# A nanobody against a Pandoraea MmcQ/YjbR family protein

The surface that this nanobody covers has three parts: an acidic loop near the target's N-terminus, a turn carrying a histidine with a glutamate close by, and the end of a helix with the loop that follows it. The target is an MmcQ/YjbR family DNA-binding protein from Pandoraea, and the binder is a 114-residue VHH. Every structure and every effect on binding described here is a computational prediction, not a measurement.

Target sequence: MPSTISNSLLWIFEPLENDETFIPRKMFGADVAYVHGEQCLAVIDRDAPWDGLLVCTSREHHASLMGEMPVLRPHPVLGKWLYLPQSEAEFESVARHLTARVLAGDPRIGVEPKPRKPRKPRQPGK

Starting nanobody: QVQLVESGGGLVQVGGSLRLSCVVSGSIFSVSRPGWYRQAPGKRREMVADIFVNGRTYYAGSVKGRFTISRDNAKKTSYLQMNNVKPEDTGVYYCRLLTLDDYWGQGTQVTVSS

Structure prediction before any mutation:
Amino acid sequence: MPSTISNSLLWIFEPLENDETFIPRKMFGADVAYVHGEQCLAVIDRDAPWDGLLVCTSREHHASLMGEMPVLRPHPVLGKWLYLPQSEAEFESVARHLTARVLAGDPRIGVEPKPRKPRKPRQPGK
Amino acid sequence: QVQLVESGGGLVQVGGSLRLSCVVSGSIFSVSRPGWYRQAPGKRREMVADIFVNGRTYYAGSVKGRFTISRDNAKKTSYLQMNNVKPEDTGVYYCRLLTLDDYWGQGTQVTVSS
Repeated sequence: MPSTISNSLLWIFEPLENDETFIPRKMFGADVAYVHGEQCLAVIDRDAPWDGLLVCTSREHHASLMGEMPVLRPHPVLGKWLYLPQSEAEFESVARHLTARVLAGDPRIGVEPKPRKPRKPRQPGK
Repeated sequence: QVQLVESGGGLVQVGGSLRLSCVVSGSIFSVSRPGWYRQAPGKRREMVADIFVNGRTYYAGSVKGRFTISRDNAKKTSYLQMNNVKPEDTGVYYCRLLTLDDYWGQGTQVTVSS
């Protein structure tokens, strides 16, 4: 992996670093947290609406998650996922709550990666 | 304020079985992810198994098919059933509760005698 760091929101993933099943991956200018092989959270540090935290979920969980955390909204481009803009006053507290839910294995968070036929980059195996 | 207490360790013969328990003080258990780790002398601590809130489990390859993790939310307890134990299973077994604060027990010794 390159040692270049370009995402100012990677601190959100720090509590996951002690989880042996956590694997961070860079995808399309975002950093994505995988836990137990599922995509759970993505952080992006660009211009809105790509400035904040994405919750990897499905539409069936939107009402429940938004009811619990009203600042979440469907992402305007990736509408199956929920979006927490960095500009929200509650950004840090909601991001920490979401990370705790990921650590616990909240069934509303986590999406099986789509099967792809990639040129397999080397997986660290950790 | 959150405390994890392991029990059930001890001496077991090769091929035998042992059941470890971890009792957690506090309501956080039911919304958390309990796990079991082990450390053999001179080796790094390694993950053995964990179990999600919804019951989904994960096992290290070296124990898959032999060990079973389970949870009882009413008793705030996670269990590790160790079957067909091998000498390489010897070590100190720790329960862990994966949260933002990352809680560990004190550990319980498991010794597999040949």

Residues are numbered sequentially along each chain, without an antibody numbering scheme. Each design is made from the running best and compared with it, beginning with the starting nanobody.

## CDR1 and CDR2 on the target surface

What does V53I do in CDR2, where the binder's Val53 rests on the target's Ala104 and forms a backbone-to-backbone hydrogen bond with it?

Predicted binding is essentially unchanged, and the starting nanobody remains the running best. Ile53 still lies against Ala104 and also reaches the target's Pro107, but the hydrogen bond is absent. The extra nonpolar contact may roughly offset that loss.

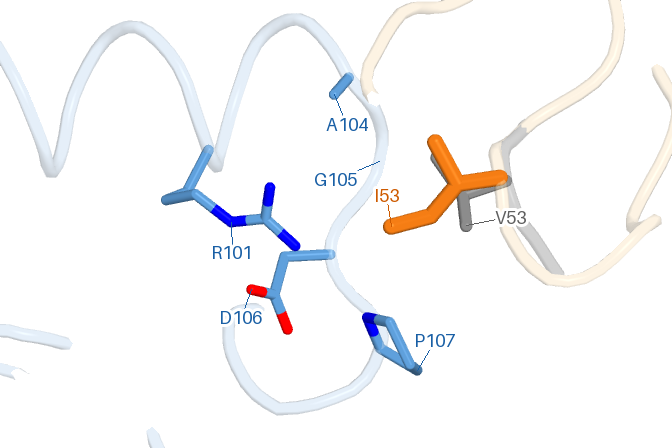
V53I, with the old side chain in gray, the new one in orange, and the target's Arg101, Ala104, Gly105, Asp106 and Pro107 in blue. Only one of the repeated predictions is pictured each time, with dashes for its possible hydrogen bonds; the text follows the consensus of the predictions, so the two can differ.

The binder's Tyr58, also in CDR2, lies against the target's Thr21 and His36. How does the smaller ring introduced by Y58H fare?

This design underperforms in silico and is set aside. Its position on the target is uncertain, so no new contacts can be described. Histidine may cover less of this patch, although that is only a guess about this particular background.

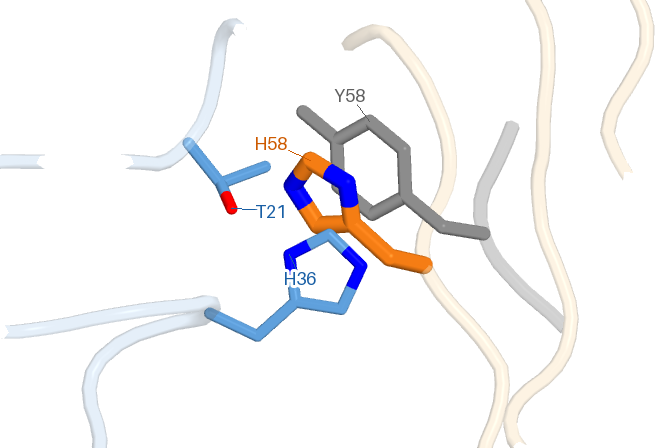
Y58H beside the target's Thr21 and His36.

In CDR1, the binder's Val31 only grazes the target's Arg101 and Ala104. What follows when V31E puts a negative charge there?

Predicted binding is stronger, and this design becomes the running best. Glu31 still makes only glancing contact with the same residues, so the contacts do not explain the gain. Attraction to the positive Arg101 is plausible, since it can act without close contact.

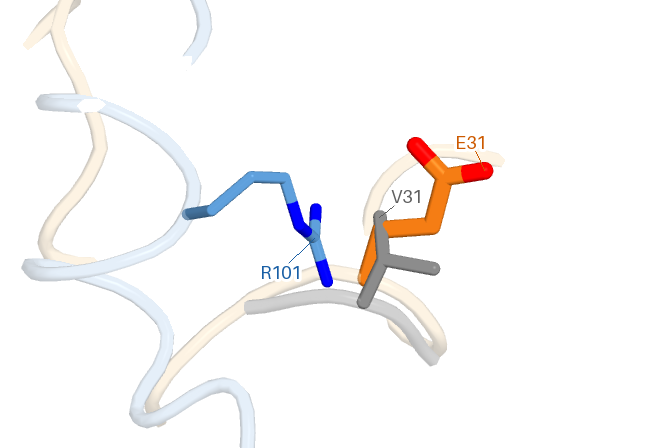
V31E near the target's Arg101.

## Around the target's Asp19 and Leu103

The binder's Leu98, in CDR3, sits against the target's Asp19 and Leu103. What is the effect of L98M?

The mutation is predicted to be tolerated, but brings no gain and is not kept. Met98 touches the same residues. Methionine is nonpolar and close to leucine in size, so it probably fills the space in much the same way.

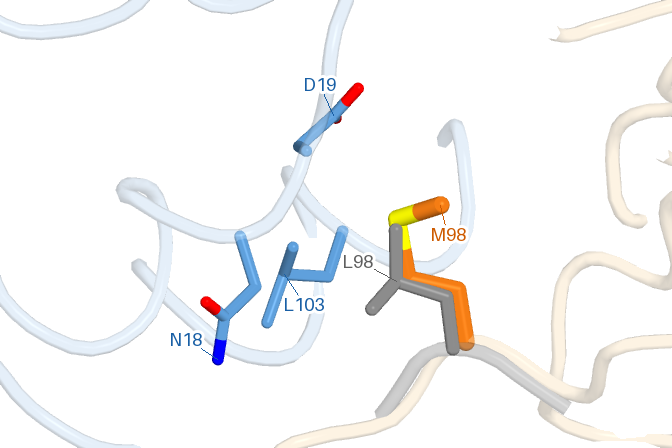
L98M with the target's Asn18, Asp19 and Leu103.

The binder's Arg33, in CDR1, forms a salt bridge with the target's Asp19, donates a hydrogen bond to the backbone of Leu103, and leans on Leu103 and Ala104. Asp50, in CDR2, hydrogen-bonds to the target's His36. What happens with R33K and D50E together?

The modelled interface neither improves nor deteriorates, so the running best stands. Lys33 keeps the salt bridge and the nonpolar contacts but loses the backbone hydrogen bond. Glu50 still bonds to His36, although its charge lies close to the like charge of Asp19. Preserving both charges may be what makes the pair acceptable, but their separate effects are unknown.

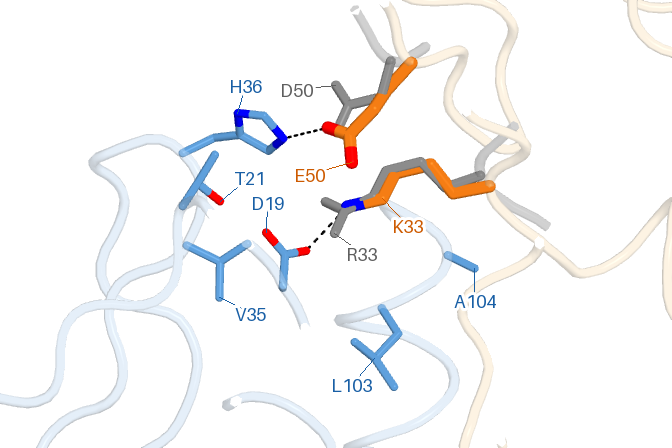
R33K and D50E among the target's Asp19, Thr21, Val35, His36, Leu103 and Ala104.

The binder's Ser32 just brushes the target's Ala104, while its Leu100, in CDR3, lies against the target's Pro15, Arg96, Thr99 and Ala100. How does a design with S32D and L100G compare?

Predicted binding is much weaker, and both mutations are dropped. The model cannot place this nanobody reliably. Glycine removes all the nonpolar bulk at position 100, and aspartate brings a charge near a nonpolar residue at the helix end. Either or both could be responsible.

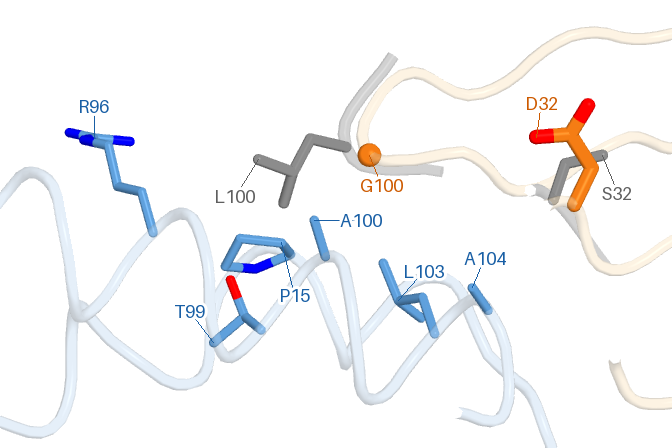
L100G and S32D with the target's Pro15, Arg96, Thr99, Ala100, Leu103 and Ala104.

Both Arg33 and Leu98 of the binder touch the target's Asp19 and Leu103, with the arginine supplying the salt bridge. What comes of combining R33Y and L98P?

The pair is predicted to be severely damaging and is discarded, with no dependable binding arrangement to inspect. Tyrosine cannot form the salt bridge, and proline both shortens the side chain and constrains the CDR3 backbone. This design cannot divide the loss between them.

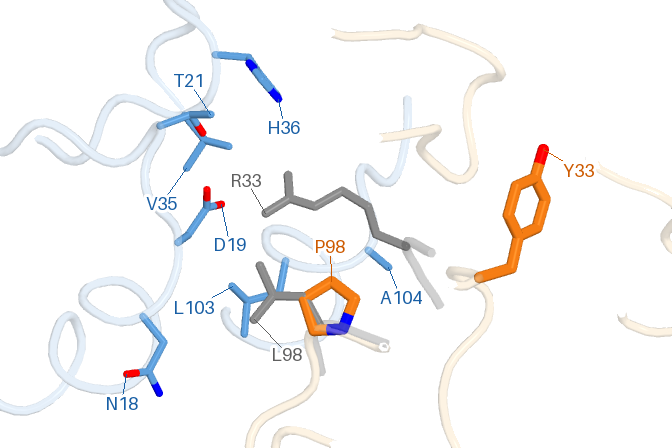
R33Y and L98P laid onto the earlier design's pose, with the target's Asp19, His36, Leu103 and Ala104.

What if the binder's Leu98, between the target's Asp19 and Leu103, changes alone to a polar residue through L98Q?

That is predicted to weaken binding, and leucine stays. The placement on the target becomes uncertain. Glutamine resembles the tolerated methionine in length, which suggests that its polar amide is the difficulty: this position seems to prefer a nonpolar side chain despite the nearby aspartate.

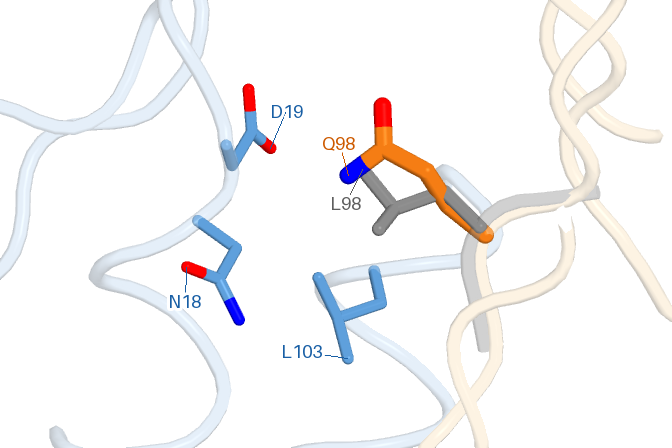
L98Q with the target's Asn18, Asp19 and Leu103.

The binder's Arg56, in CDR2, makes a salt bridge with the target's Glu38, and Leu98 still meets Asp19 and Leu103. How do the two aromatic mutations R56F and L98F perform together?

They underperform in silico and are not carried forward. Phe56 gives up the salt bridge and instead touches Pro124 in the target's tail. Phe98 keeps contact with Asp19 but not Leu103. The lost charge pair and a poorer fit at position 98 are both possible causes.

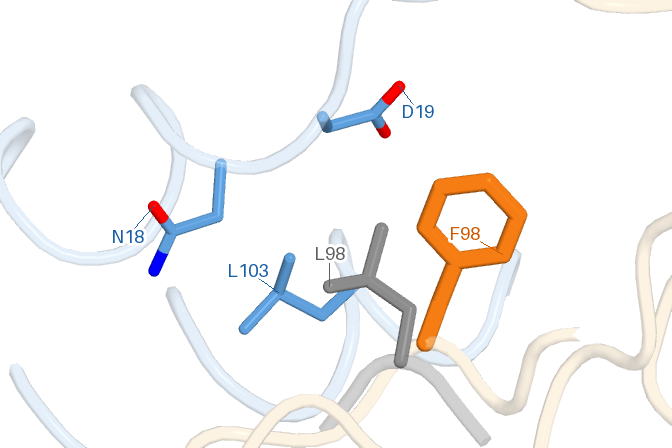
L98F with the target's Asn18, Asp19 and Leu103.

## At the end of the target's helix

The binder's Val53 meets the target's Ala104 through both side chain and backbone. What is the result of V53W?

Predicted binding is weaker, so valine is retained. No trustworthy model of the new contacts emerges. Since isoleucine is tolerated here, tryptophan's broad, rigid ring system may be the wrong size or shape for this spot.

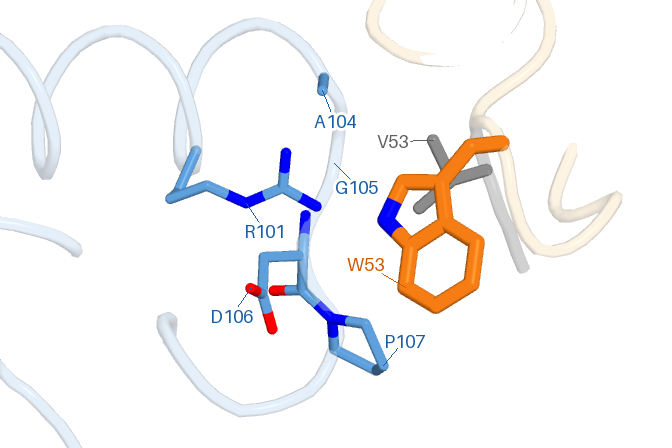
V53W near the target's Arg101, Ala104, Gly105, Asp106 and Pro107.

The binder's Arg33 links the target's Asp19 to Leu103 and Ala104 at the helix end. What does R33L do on its own?

The modelled interface deteriorates sharply, and the design is rejected. It has no well-defined position on the target. Leucine could offer nonpolar contact, but neither a salt bridge nor a side-chain hydrogen bond. The two designs lacking a positive charge here both fare very poorly, whereas the lysine design holds level, so that charge probably matters greatly.

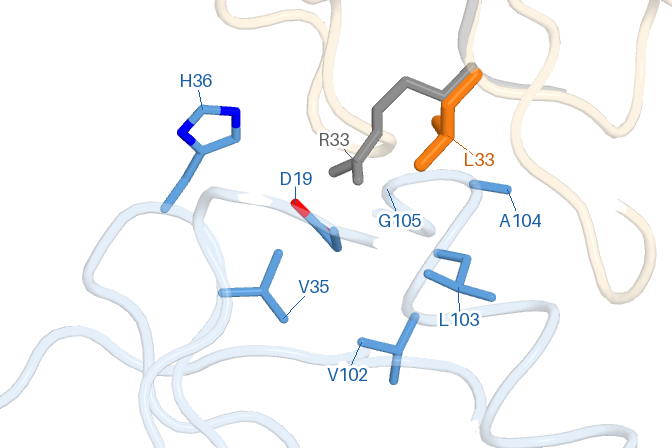
R33L laid onto the earlier design's pose, with the target's Asp19, His36, Leu103 and Ala104.

## The target's His36 and the surrounding loops

In the running best, the binder's Tyr58 rests on the target's His36, and its Thr99, in CDR3, lightly touches the target's Leu103. What happens when Y58H is paired with T99G?

This design outperforms the running best in silico and replaces it, so both mutations are carried forward. His58 stays against His36 and adds a hydrogen bond to it, while Gly99 skims the target's Ala100, Leu103 and Ala104. The binder's Leu98 loses contact with Leu103, and its Leu100 with Pro15. Glycine may let CDR3 settle differently, and the new hydrogen bond may help. However, Y58H alone underperforms in the starting background, which also lacks Glu31, and T99G is never tested alone, so neither can take the credit.

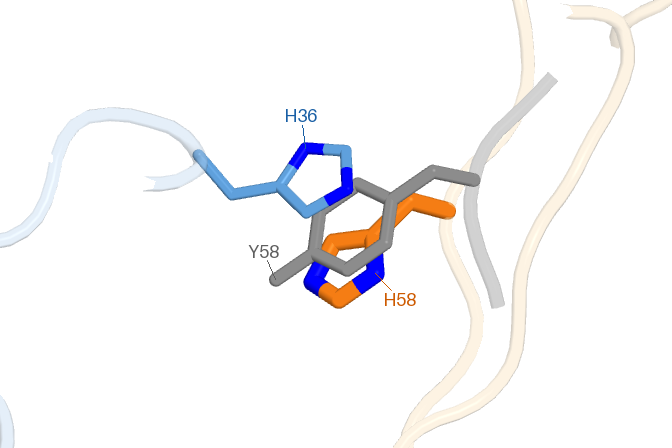
Y58H next to the target's His36.

The binder's Phe52, in CDR2, covers the target's His36 and Gly105. What difference does the added hydroxyl of F52Y make?

Predicted binding stays about the same, and phenylalanine is kept. Tyr52 lies against the same residues and gains no hydrogen bond. The shared aromatic ring appears to do the work.

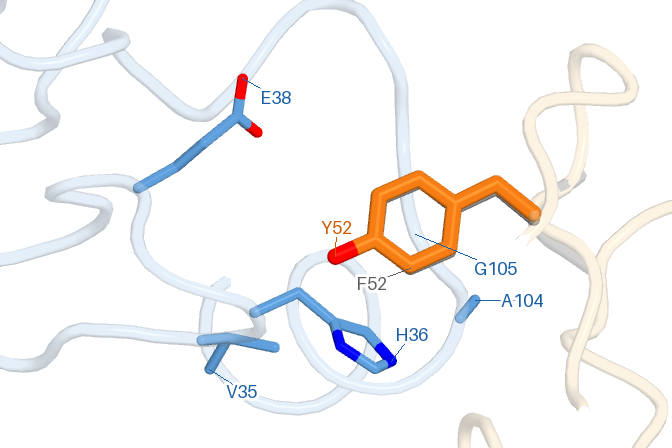
F52Y with the target's Val35, His36, Glu38, Ala104 and Gly105.

Further along CDR2, the binder's Asn54 sits against the target's Pro107. How does the design respond when N54G removes that side chain?

The mutation is predicted to be advantageous and joins the running best. Gly54 makes only faint contact with the target's Gly105 and Pro107, so added contact is not the explanation. Glycine readily adopts the backbone angles of tight turns and may let CDR2 sit more comfortably.

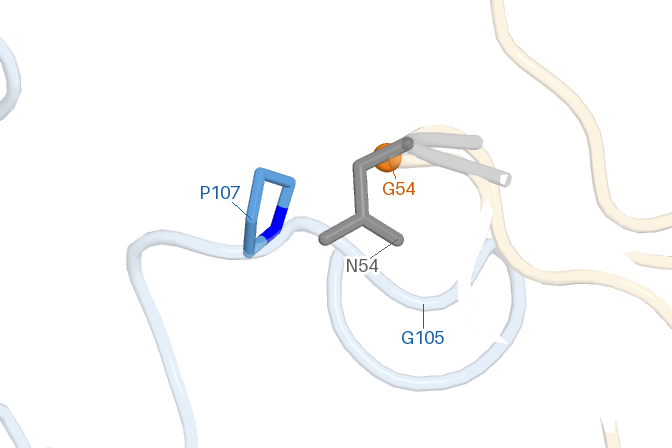
N54G near the target's Gly105 and Pro107.

The binder's Asp50 now both hydrogen-bonds to the target's His36 and presses against it. What does D50N, which keeps the shape but removes the charge, do?

It is predicted to weaken binding and is not adopted. Asn50 keeps the hydrogen bond but fits less closely against His36. Elsewhere, the binder's Arg33 gains a hydrogen bond to His36, its framework Tyr37 rests against the target's Glu20, and its Leu98 regains Leu103, yet these do not compensate. Together with the tolerated design containing Glu50, this suggests that a negative charge is useful here.

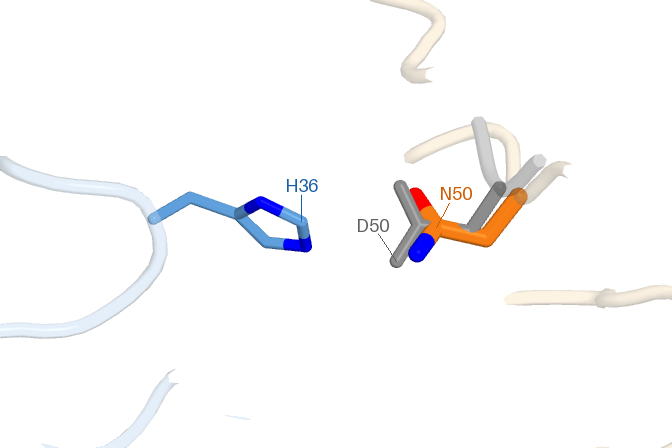
D50N beside the target's His36.

## CDR3 and CDR2 across the site

The binder's Gly99 lies just within reach of the target's Ala100, Leu103 and Ala104. What is the consequence of G99P?

The modelled interface deteriorates greatly, and glycine stays. Pro99 sits more firmly against those helix residues, and the binder's Arg33 gains a hydrogen bond to the target's Thr21. But the target's Glu20 loses its salt bridge with the binder's Arg96 and its hydrogen bond with Tyr37, which now merely rests against it. Proline's rigid backbone probably reshapes CDR3 at the expense of these polar contacts.

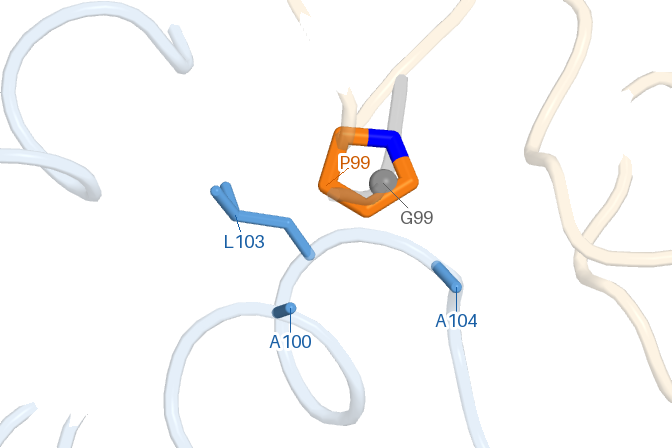
G99P with the target's Ala100, Leu103 and Ala104.

The binder's Val53 still touches the target's Ala104 and bonds to its backbone. How does V53H fare?

Predicted binding is far weaker, so the running best is unchanged. His53 preserves both interactions. The binder's Arg33 even gains contact with the target's Leu103 and a hydrogen bond to the backbone of Val102, and Tyr37 gains contact with Glu20. The contacts therefore do not explain the loss. Across the residues tried, position 53 seems to favor branched aliphatic side chains over rings.

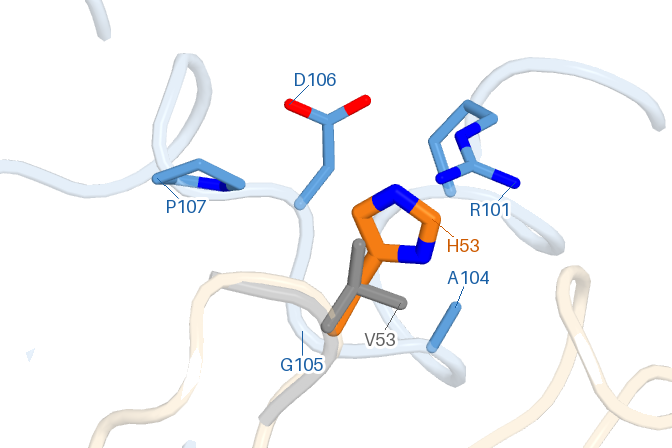
V53H near the target's Arg101, Ala104, Gly105, Asp106 and Pro107.

What happens when F52A shortens the binder's Phe52, which spans the target's His36 and Gly105?

The mutation is predicted to be highly damaging and is discarded. Ala52 touches only Gly105, and the binder's Asp50 also loses its hydrogen bond and close contact with His36. New contacts from the binder's Arg33 to His36 and from Leu98 to Leu103 do not make up for this. The ring, which tyrosine also supplies, probably both covers His36 and helps hold it against Asp50.

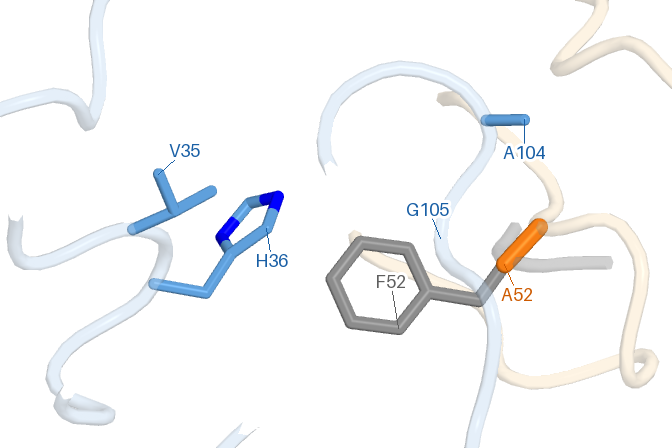
F52A with the target's Val35, His36, Ala104 and Gly105.

In CDR3, the binder's Arg96 hydrogen-bonds to the backbone of the target's Asn18 and forms a salt bridge with Glu20. What does R96L do?

The design underperforms by a wide margin in silico and is not kept. The model no longer settles on a convincing complex. Leucine can make neither polar interaction, so the likely cause is a lost hold on the acidic loop.

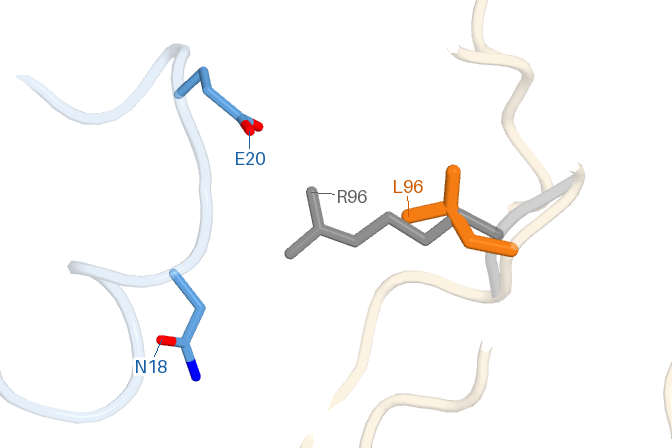
R96L laid onto the earlier design's pose, with the target's Asn18 and Glu20.

## The whole interface

The best design overall carries V31E, N54G, Y58H and T99G, and its predicted binding is much stronger than that of the starting nanobody.

Final sequence: QVQLVESGGGLVQVGGSLRLSCVVSGSIFSESRPGWYRQAPGKRREMVADIFVGGRTHYAGSVKGRFTISRDNAKKTSYLQMNNVKPEDTGVYYCRLLGLDDYWGQGTQVTVSS

Its interface is modelled with confidence. Here the binder's Glu31 forms a salt bridge and a backbone hydrogen bond with the target's Arg101, in keeping with the attraction suggested earlier.

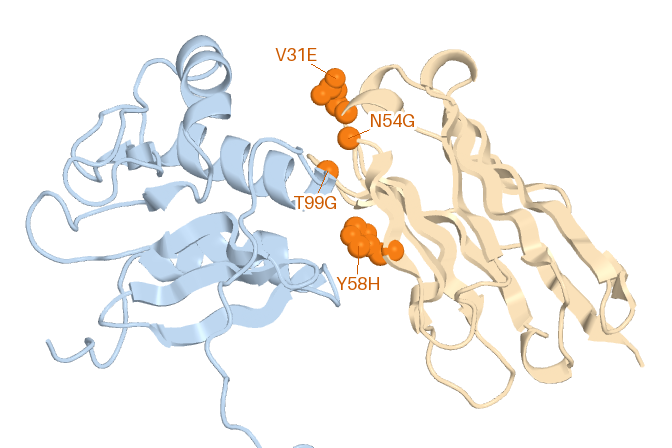
The whole final complex, with the target in pale blue, the binder in pale orange and the side chains that differ from the start as orange spheres.

Against the target's acidic loop, the predictions favor positive side chains: arginine, or possibly lysine, at binder position 33 for Asp19, and arginine at 96 for Asn18 and Glu20, with the binder's Tyr37 also bonding to Glu20. Around the target's His36, they favor an aromatic ring at binder position 52 and an acidic residue at 50. Histidine at 58 is supported only in the company of Glu31 and Gly99. The binder's Arg56, facing Glu38, and Leu100, facing Ala100, look worth keeping, although neither is changed alone.

Near the helix end, the predictions favor glutamate at binder position 31, valine or isoleucine at 53, and glycine at 54, with leucine or methionine at 98 beside the target's Asp19. They argue against removing the charges at binder positions 33, 50 and 96, stripping the ring from 52, placing a ring at 53, putting a polar amide at 98, or stiffening CDR3 with proline at 99.